The target is holo-[acyl-carrier-protein] synthase from an unclassified Mycolicibacterium.

Target sequence: MTELVPPPGYRIRTGCDIVAVAEVEQSIARFGDRYLRRVFTPGELSYSDGPDRAARLAARFAAKEAVIKAFAEPSAAFGFFDVEVETVGSVPRLVFRGTAARLAAEQGWVSSSVSLTHAPCHAAAMVAASCVESPRSTNG

Starting nanobody, numbered sequentially: QVQLVESGGALVQPGGSLRLSCAASGFTLRSVLTRWYRQAPGKEREWVAGMLAGGTGTSYEDSVKGRFTISRDDARNTVYLQMNSLKPEDTAVYYCNVAMPRNYWGQGTQVTVSS

Here is the predicted structure of the unmutated complex.
């Protein structure tokens, strides 16, 4: 294979983001539970509880931003809960609501994958999605 | 062999309810993006609702939000469209759609909402 090419009829969308852990720490220090409940779902808060909580939350924030970048739709407005990182058996996966669910359906997202990582000062996420063409945009 | 079979279309009065079914064979519905479309006489086919693979989200066209619900029964490999508070404007042939990556369509089921 001389280039990375998806199977015929599929398109790949990607996004990534890096978040400074200190920014999450500062938001928690300044706004407390108000910040946490505004930005993160109960599942994200529960999973991130314990050691390295700010770094794990920073990774979830980075995943939300990475998904937004993968949509590449600058006119769309997203809520923080439009993208949730759900962990099933130690494997993260994406759940979509609101605008994110609508765009994923419109853009033909048939699968997506997320990878999260963190270090003491930064956290990062990478998102990839396999997409098919919309019948309306391609006439079939 | 990929097949989609819609059923449940009927003539109903305004305000009524219907549930459409789309039975799939030859693949697992949970693994794909599933959509409902509709086409009224003389109009272009329009998207109505979508269900993302793996139960990762649902979405609806603005005019049906709060009235229509898409759902899936994994054991029966069937996707549903529950339509409540039906209006004459909902009159159309309803199609289910999957793409893998070619689009597959059912034959459609007629919904008529008549005063």
């Amino acid at each position: 294979m001389t280039e990375l090419v998806p199977p015929p009829g599929y398109r790949i969308r990607t996004g990534c983001d890096i978040v400074a852990v200190a920014e999450v720490e500062q938001s928690i220090a300044r706004f407390g539970d108000r910040y946490l409940r505004r930005v993160f779902t109960p599942g994200e808060l529960s999973y991130s509880d314990g050691p390295d909580r700010a770094a794990r939350l920073a990774a979830r924030f980075a995943a939300k931003e990475a998904v937004i970048k993968a949509f590449a739709e600058p006119s769309a407005a997203f809520g923080f809960f439009d993208v949730e990182v759900e962990t099933v058996g130690s494997v993260p996966r994406l759940v979509f609501r609101g605008t994110a669910a609508r765009l994923a359906a419109e853009q033909g997202w048939v699968s997506s994958s997320v990878s999260l990582t963190h270090a003491p000062c930064h956290a990062a996420a990478m998102v990839a999605a396999s997409c098919v063409e919309s019948p309306r945009s391609t006439n079939g | 062999q990929v097949q989609l079979v819609e059923s449940g279309g009927a003539l109903v009065q305004p305000g009524g309810s219907l549930r459409l079914s789309c039975a799939a064979s030859g693949f697992t519905l949970r693994s794909v993006l599933t959509r409902w479309y509709r086409q009224a006489p003389g109009k272009e086919r329009e998207w109505v609702a979508g269900m993302l693979a793996g139960g990762t989200g649902t979405s609806y066209e603005d005019s049906v939000k709060g009235r229509f619900t898409i759902s899936r029964d994994d054991a029966r490999n069937t996707v549903y469209l529950q339509m409540n508070s039906l209006k004459p404007e909902d009159t159309a042939v309803y199609y289910c759609n999957v793409a893998m990556p070619r689009n597959y369509w059912g034959q459609g089921t007629q919904v008529t909402v008549s005063s």

All structures and changes in binding described here are computed, not measured.

## Trial 1: Position 55

The binder's Gly55, in CDR2, has no steady target contact. What is the expected effect of Gly55→Asp?

It is expected to diminish binding, so the starting design stays. The variant has no reliable pose, and no lost contact at this position explains why.

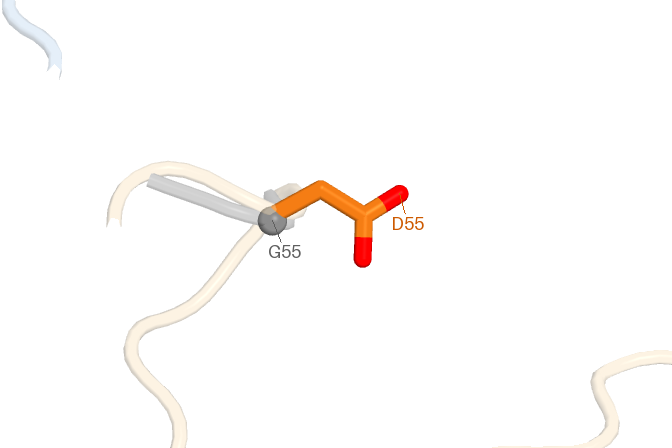
Gly55→Asp, with no target residue close enough to draw; close-ups show old side chains gray, new ones orange and target residues blue. Here and below, any dashes link polar atoms that lie close in one sampled model; the text counts only contacts that most of the models share.

## Trial 2: Positions 54 and 56

In CDR2, Gly54 hydrogen-bonds through its backbone to target Arg93, and Thr56 pairs backbones with target Phe96. Do Gly54→Asn and Thr56→Ser make a weaker binder?

Not weaker but stronger, the prediction says, and both carry forward. The backbone bonds survive, while Ser56 adds a hydrogen bond to Arg93 and rests against Phe96. This may secure CDR2 along the target strand, though neither change is tested alone.

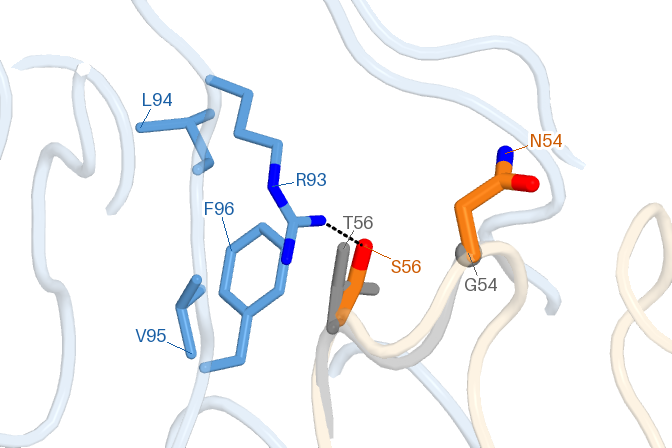
Gly54→Asn and Thr56→Ser beside target Arg93 through Phe96.

## Trial 3: Positions 33 and 101

Leu33 in CDR1 lies against target Ala105 and Gly108, and Pro101 in CDR3 against target Gly9, Tyr10 and Val132. Does Leu33→Val with Pro101→Ala outperform the best design so far?

No, it is predicted to underperform badly, with no dependable pose. Both side chains shrink, which may leave gaps in the packing.

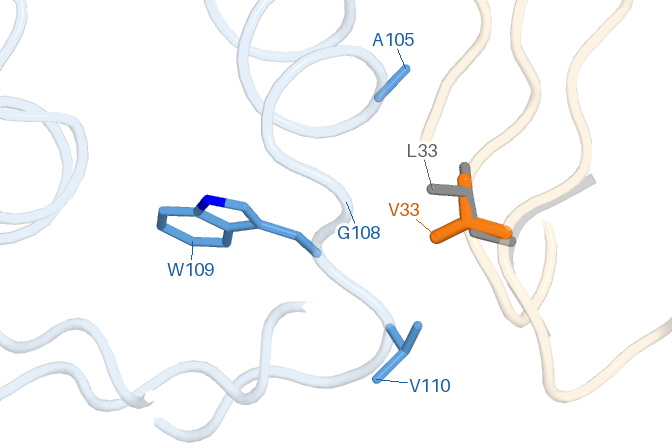
Leu33→Val near target Ala105, Gly108, Trp109 and Val110.

## Trial 4: Position 56

The binder's Ser56 hydrogen-bonds to target Arg93 and the Phe96 backbone. Is Ser56→Glu a gain, a loss or neutral?

A large predicted loss, leaving the binder's placement uncertain. Glutamate might seem a natural partner for arginine, but a long, charged side chain probably fits poorly where the backbones meet.

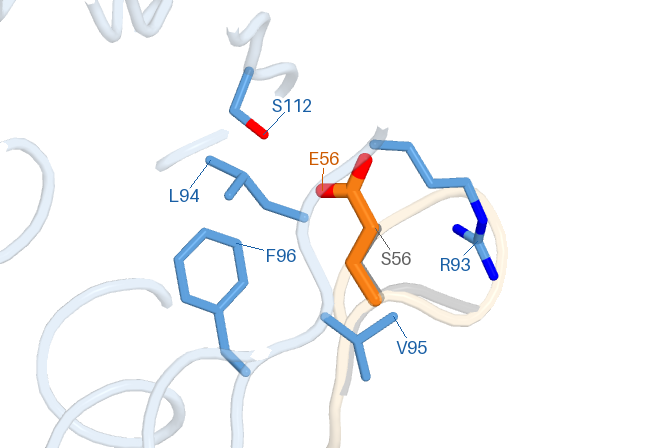
Ser56→Glu beside target Arg93 through Phe96 and Ser112.

## Trial 5: Positions 33, 56, 59 and 99

Leu33 contacts target Ala105 and Gly108; Ser56, target Arg93 and Phe96; Ser59, target Ala101 and Arg102; and Ala99, target Val132. How is binding affected by Leu33→Asn, Ser56→Glu, Ser59→Leu and Ala99→Asn?

Very negatively in the model, which finds no convincing pose. Glu56 alone is already damaging, and the polar asparagines may also suit their nonpolar neighbors poorly.

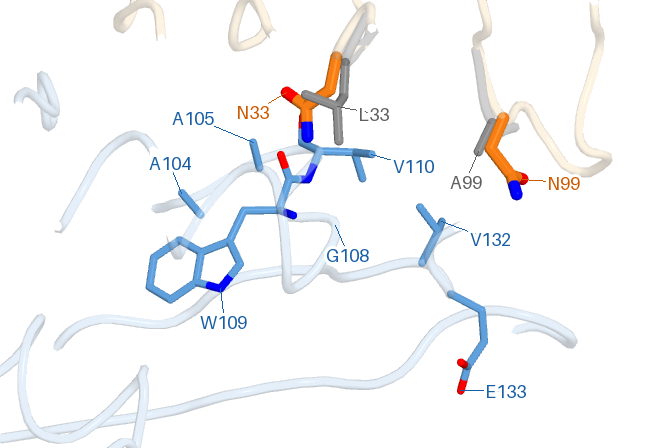
An overlay of Leu33→Asn and Ala99→Asn near target Ala105, Gly108 and Val132.

## Trial 6: Positions 52 and 56

Leu52 in CDR2 nestles against target Phe96, Ala104 and Ala105, while Ser56 bonds to target Arg93 and Phe96. After Leu52→Tyr and Ser56→Trp, does binding go down?

Yes, predicted binding falls steeply, and no clear pose emerges. Two bulky rings may overcrowd the space around Phe96.

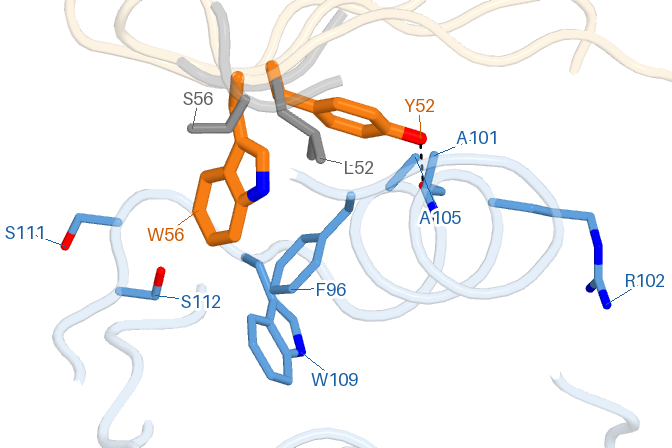
Leu52→Tyr and Ser56→Trp near target Phe96, Ala101 and Ala105.

## Trial 7: Positions 35 and 100

Arg35 in CDR1 hydrogen-bonds to the target's Ala105 backbone and Ser134, while Met100 in CDR3 grazes target Tyr10. What should Arg35→Leu with Met100→Trp do?

The pair is expected to diminish binding greatly, and the pose is unresolved. Leucine cannot make arginine's side-chain hydrogen bonds, a plausible cause, though tryptophan's bulk could contribute.

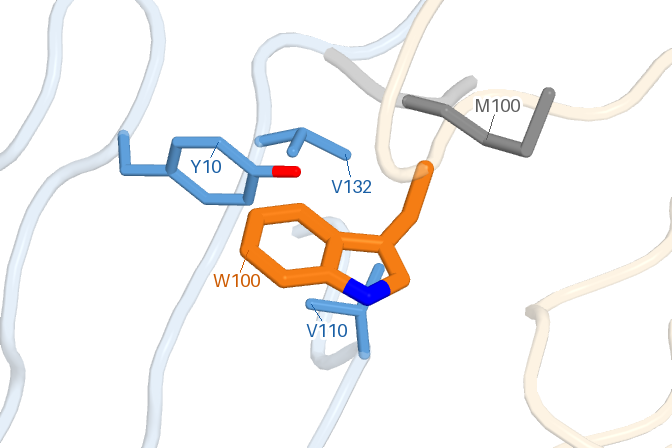
An overlay of Met100→Trp near target Tyr10, Val110 and Val132.

## Trial 8: Positions 31, 32, 55 and 58

Ser31 brushes target Val110, and Val32 has no steady partner. Gly55 just reaches target Arg93 and Val95, and Thr58 target Phe96 and Ala101. Do Ser31→Thr, Val32→Ala, Gly55→Asp and Thr58→Ile weaken the binder?

They are predicted to strengthen it instead, and all four are kept. The new residues touch the target lightly or not at all, but contacts shift elsewhere. Leu33 trades target Ala105 for Val110, and framework Trp47 settles against target Arg102 and Ala105, while Ala99 loses its packing on target Val132 and Pro101 on target Gly9.

A subtle reseating may explain the gain. Asp55, unfavorable in trial 1, evidently depends on its context.

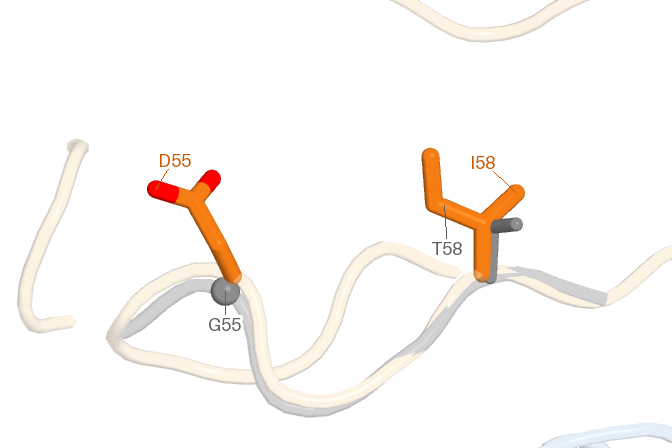
Thr58→Ile and Gly55→Asp, with no target residue close enough to draw.

## Trial 9: Positions 52, 56, 59 and 102

Leu52 contacts target Phe96, Ala104 and Ala105, and Ser56 bonds to that same Phe96. Ser59 hydrogen-bonds to the target's Ala101 backbone, and the binder's Arg102 skims target Pro7. Does combining Leu52→Asn, Ser56→Ile, Ser59→Asp and Arg102→Lys beat the best design so far?

No, it is predicted to fall far behind, without a trustworthy pose. Putting polar asparagine on a hydrophobic patch is one suspect among several.

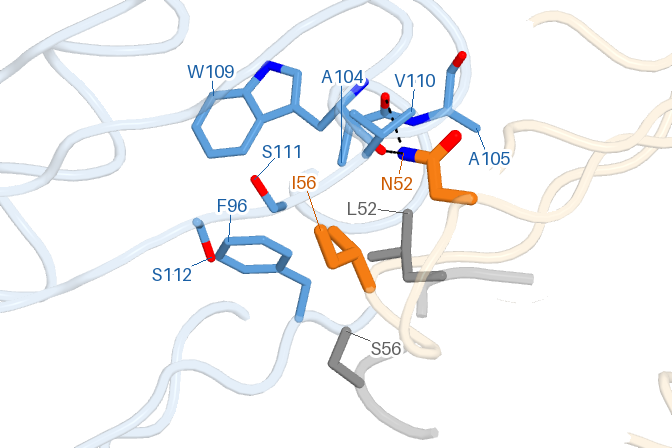
Leu52→Asn and Ser56→Ile near target Phe96, Ala104 and Ala105.

## Trial 10: Positions 52, 55, 99 and 103

Leu52 sits on the target's Phe96 patch. Asp55 lightly touches target Arg93; Ala99, target Val110; and Asn103, target Val132, Glu133 and Pro135. Are Leu52→Tyr, Asp55→Tyr, Ala99→Val and Asn103→Met together a gain, a loss or neutral?

A heavy computed loss, with no settled pose. Tyr52 recurs from trial 6, suggesting crowding without proving it.

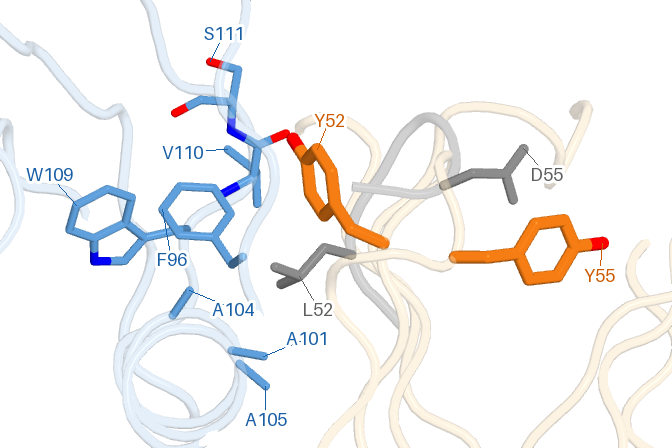
An overlay of Leu52→Tyr and Asp55→Tyr near target Phe96, Ala104 and Ala105.

## Trial 11: Positions 33, 35, 50 and 58

Leu33 rests on target Gly108 and Val110, and Arg35 bonds to the target's Ala105 backbone. Gly50 grazes that alanine, and Ile58 target Phe96 and Ala101. How do Leu33→Gly, Arg35→Lys, Gly50→Arg and Ile58→Asn affect binding?

Very negatively, by prediction, and the binder cannot be placed reliably. Glycine removes leucine's packing, and lysine keeps arginine's charge without its reach or bonding geometry. Either could matter.

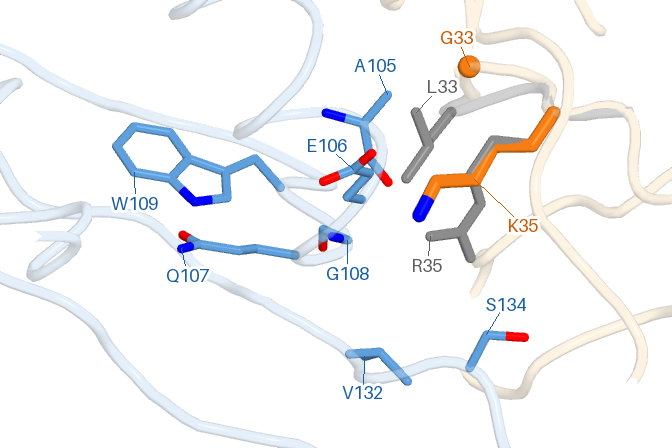
An overlay of Arg35→Lys and Leu33→Gly near target Ala105, Gly108 and Ser134.

## Trial 12: Position 101

The binder's Pro101 now lies against target Pro7, Tyr10 and Val110. After Pro101→Arg, does binding go down?

No, predicted binding rises sharply, and Arg101 carries forward. It only brushes target Pro7, Tyr10 and Val132, so the contacts do not explain the gain. Removing proline's rigid ring may let CDR3 relax, but alanine here did not rescue trial 3.

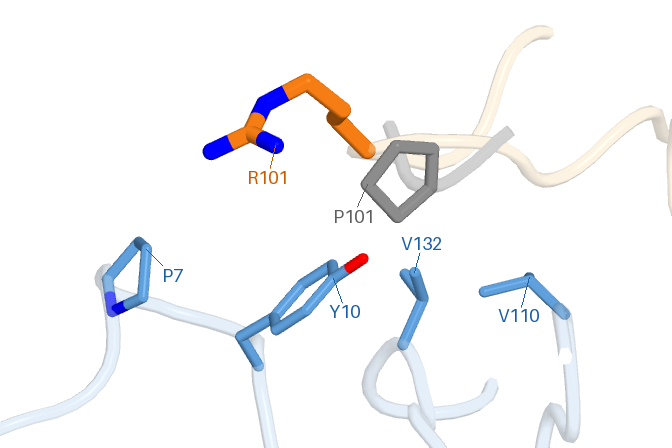
Pro101→Arg near target Pro7, Tyr10, Val110 and Val132.

## Trial 13: Positions 50, 52, 55 and 99

Leu52 covers target Phe96, Ala104 and Ala105. Gly50 just meets that last alanine; Asp55, target Arg93; and Ala99, target Val110 and Val132. What is expected from Gly50→Trp, Leu52→Tyr, Asp55→Glu and Ala99→Leu?

Greatly diminished binding is expected, with no credible pose. All four residues grow, and the two rings may hold the binder off the target helix.

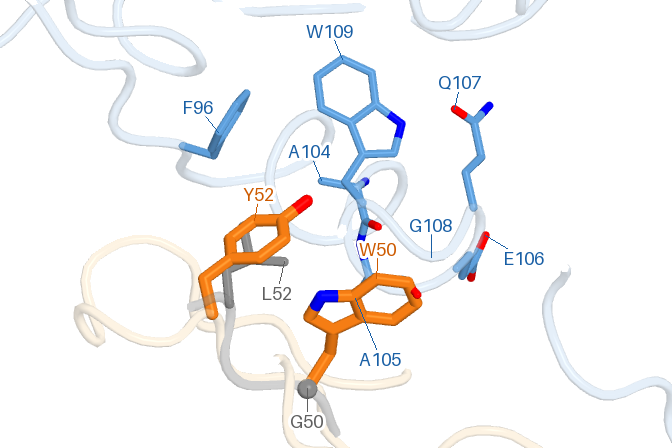
An overlay of Leu52→Tyr and Gly50→Trp near target Phe96, Ala104 and Ala105.

## Trial 14: Position 35

The binder's Arg35 hydrogen-bonds to the target's Ala105 backbone and Ser134. Does Arg35→Tyr make a weaker binder?

Yes, a much weaker one in the model. The pose changes, with the new tyrosine bonding to target Ser27 and leaning on target Phe31, at a different site. This single change suggests that arginine's bonds anchor the original pose.

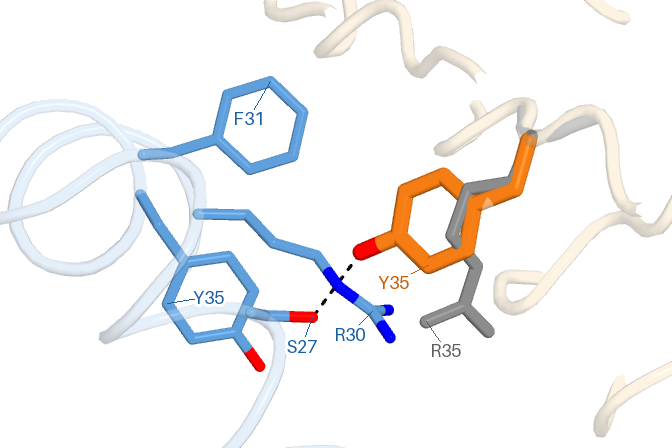
An overlay of Arg35→Tyr with target Ser27, Arg30, Phe31 and Tyr35.

## Trial 15: Positions 32, 55, 56 and 100

Ala32 has no steady partner, and Ser56 pairs backbones with target Phe96. Asp55 skims target Arg93, and Met100 target Tyr10, Val110 and Val132. Do Ala32→Lys, Asp55→Gly, Ser56→Thr and Met100→Tyr outperform the best design so far?

No, the variant is predicted to underperform. Thr56 keeps the backbone bond, Lys32 and Gly55 make no steady contact, and Tyr100 grazes target Tyr10 and Val132. Ala99 gains packing on Val132, and Arg101 both packing and a backbone hydrogen bond with Tyr10, so the contacts leave the decline unexplained.

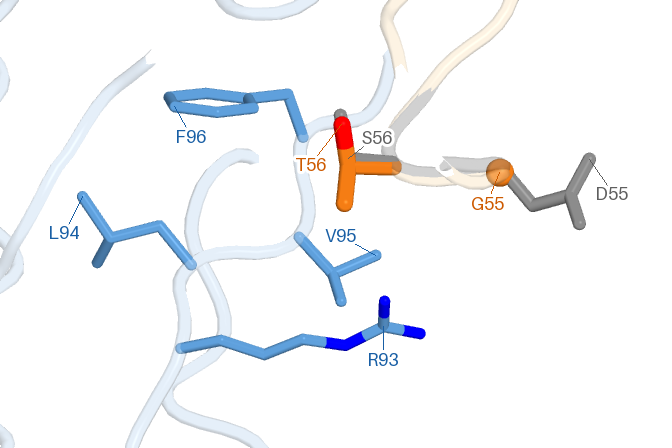
Ser56→Thr and Asp55→Gly beside target Arg93 through Phe96.

## Trial 16: Position 102

The binder's Arg102, in CDR3, only brushes target Val132. Is Arg102→Ile a gain, a loss or neutral?

About neutral, as computed, so arginine stays. Isoleucine rests against target Pro7, but this apparently peripheral contact seems to add little.

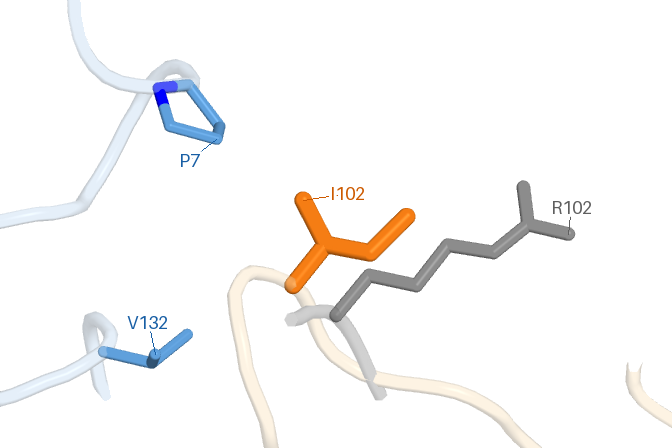
Arg102→Ile near target Pro7 and Val132.

## What does this target want?

The best design overall comes from trial 12 and is predicted to bind far better than the start. It carries Ser31→Thr, Val32→Ala, Gly54→Asn, Gly55→Asp, Thr56→Ser, Thr58→Ile and Pro101→Arg.

Final sequence: QVQLVESGGALVQPGGSLRLSCAASGFTLRTALTRWYRQAPGKEREWVAGMLANDSGISYEDSVKGRFTISRDDARNTVYLQMNSLKPEDTAVYYCNVAMRRNYWGQGTQVTVSS

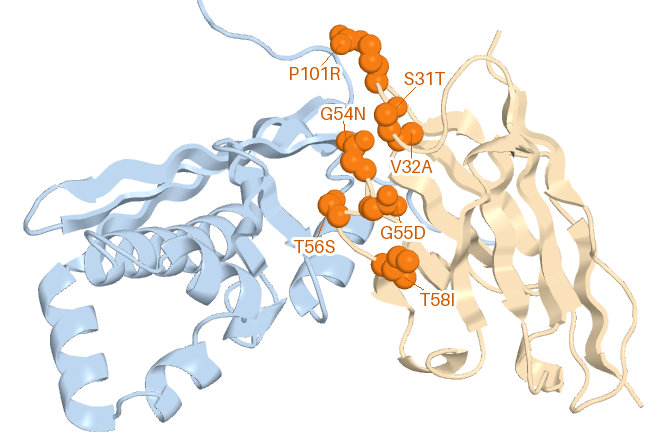
The final complex, with the target pale blue, the binder pale orange and side chains that differ from the start as orange spheres.

The predictions favor arginine at binder position 35, bridging target Ala105 and Ser134, and a small serine at 56, where the backbone pairs with target Phe96. Asn54 and Ser59 add hydrogen bonds to target Arg93 and Ala101. Medium-sized hydrophobic leucines suit 33, against target Gly108 and Val110, and 52, against target Phe96, Ala104 and Ala105, although neither is changed alone.

Framework aromatics extend the interface, with Trp47 on target Arg102 and Ala105, and Tyr37 and Trp105 on target Pro135. In CDR3, Asn103 bonds to the target's Glu133 backbone, arginine is favored over proline at 101, and 102 accepts arginine or isoleucine.

The predictions disfavor replacing Arg35 or putting glutamate at 56. With less certainty, since these changes come in groups, they also disfavor bulky residues at 50, 52 and 56, and smaller or polar ones at 33 and 52.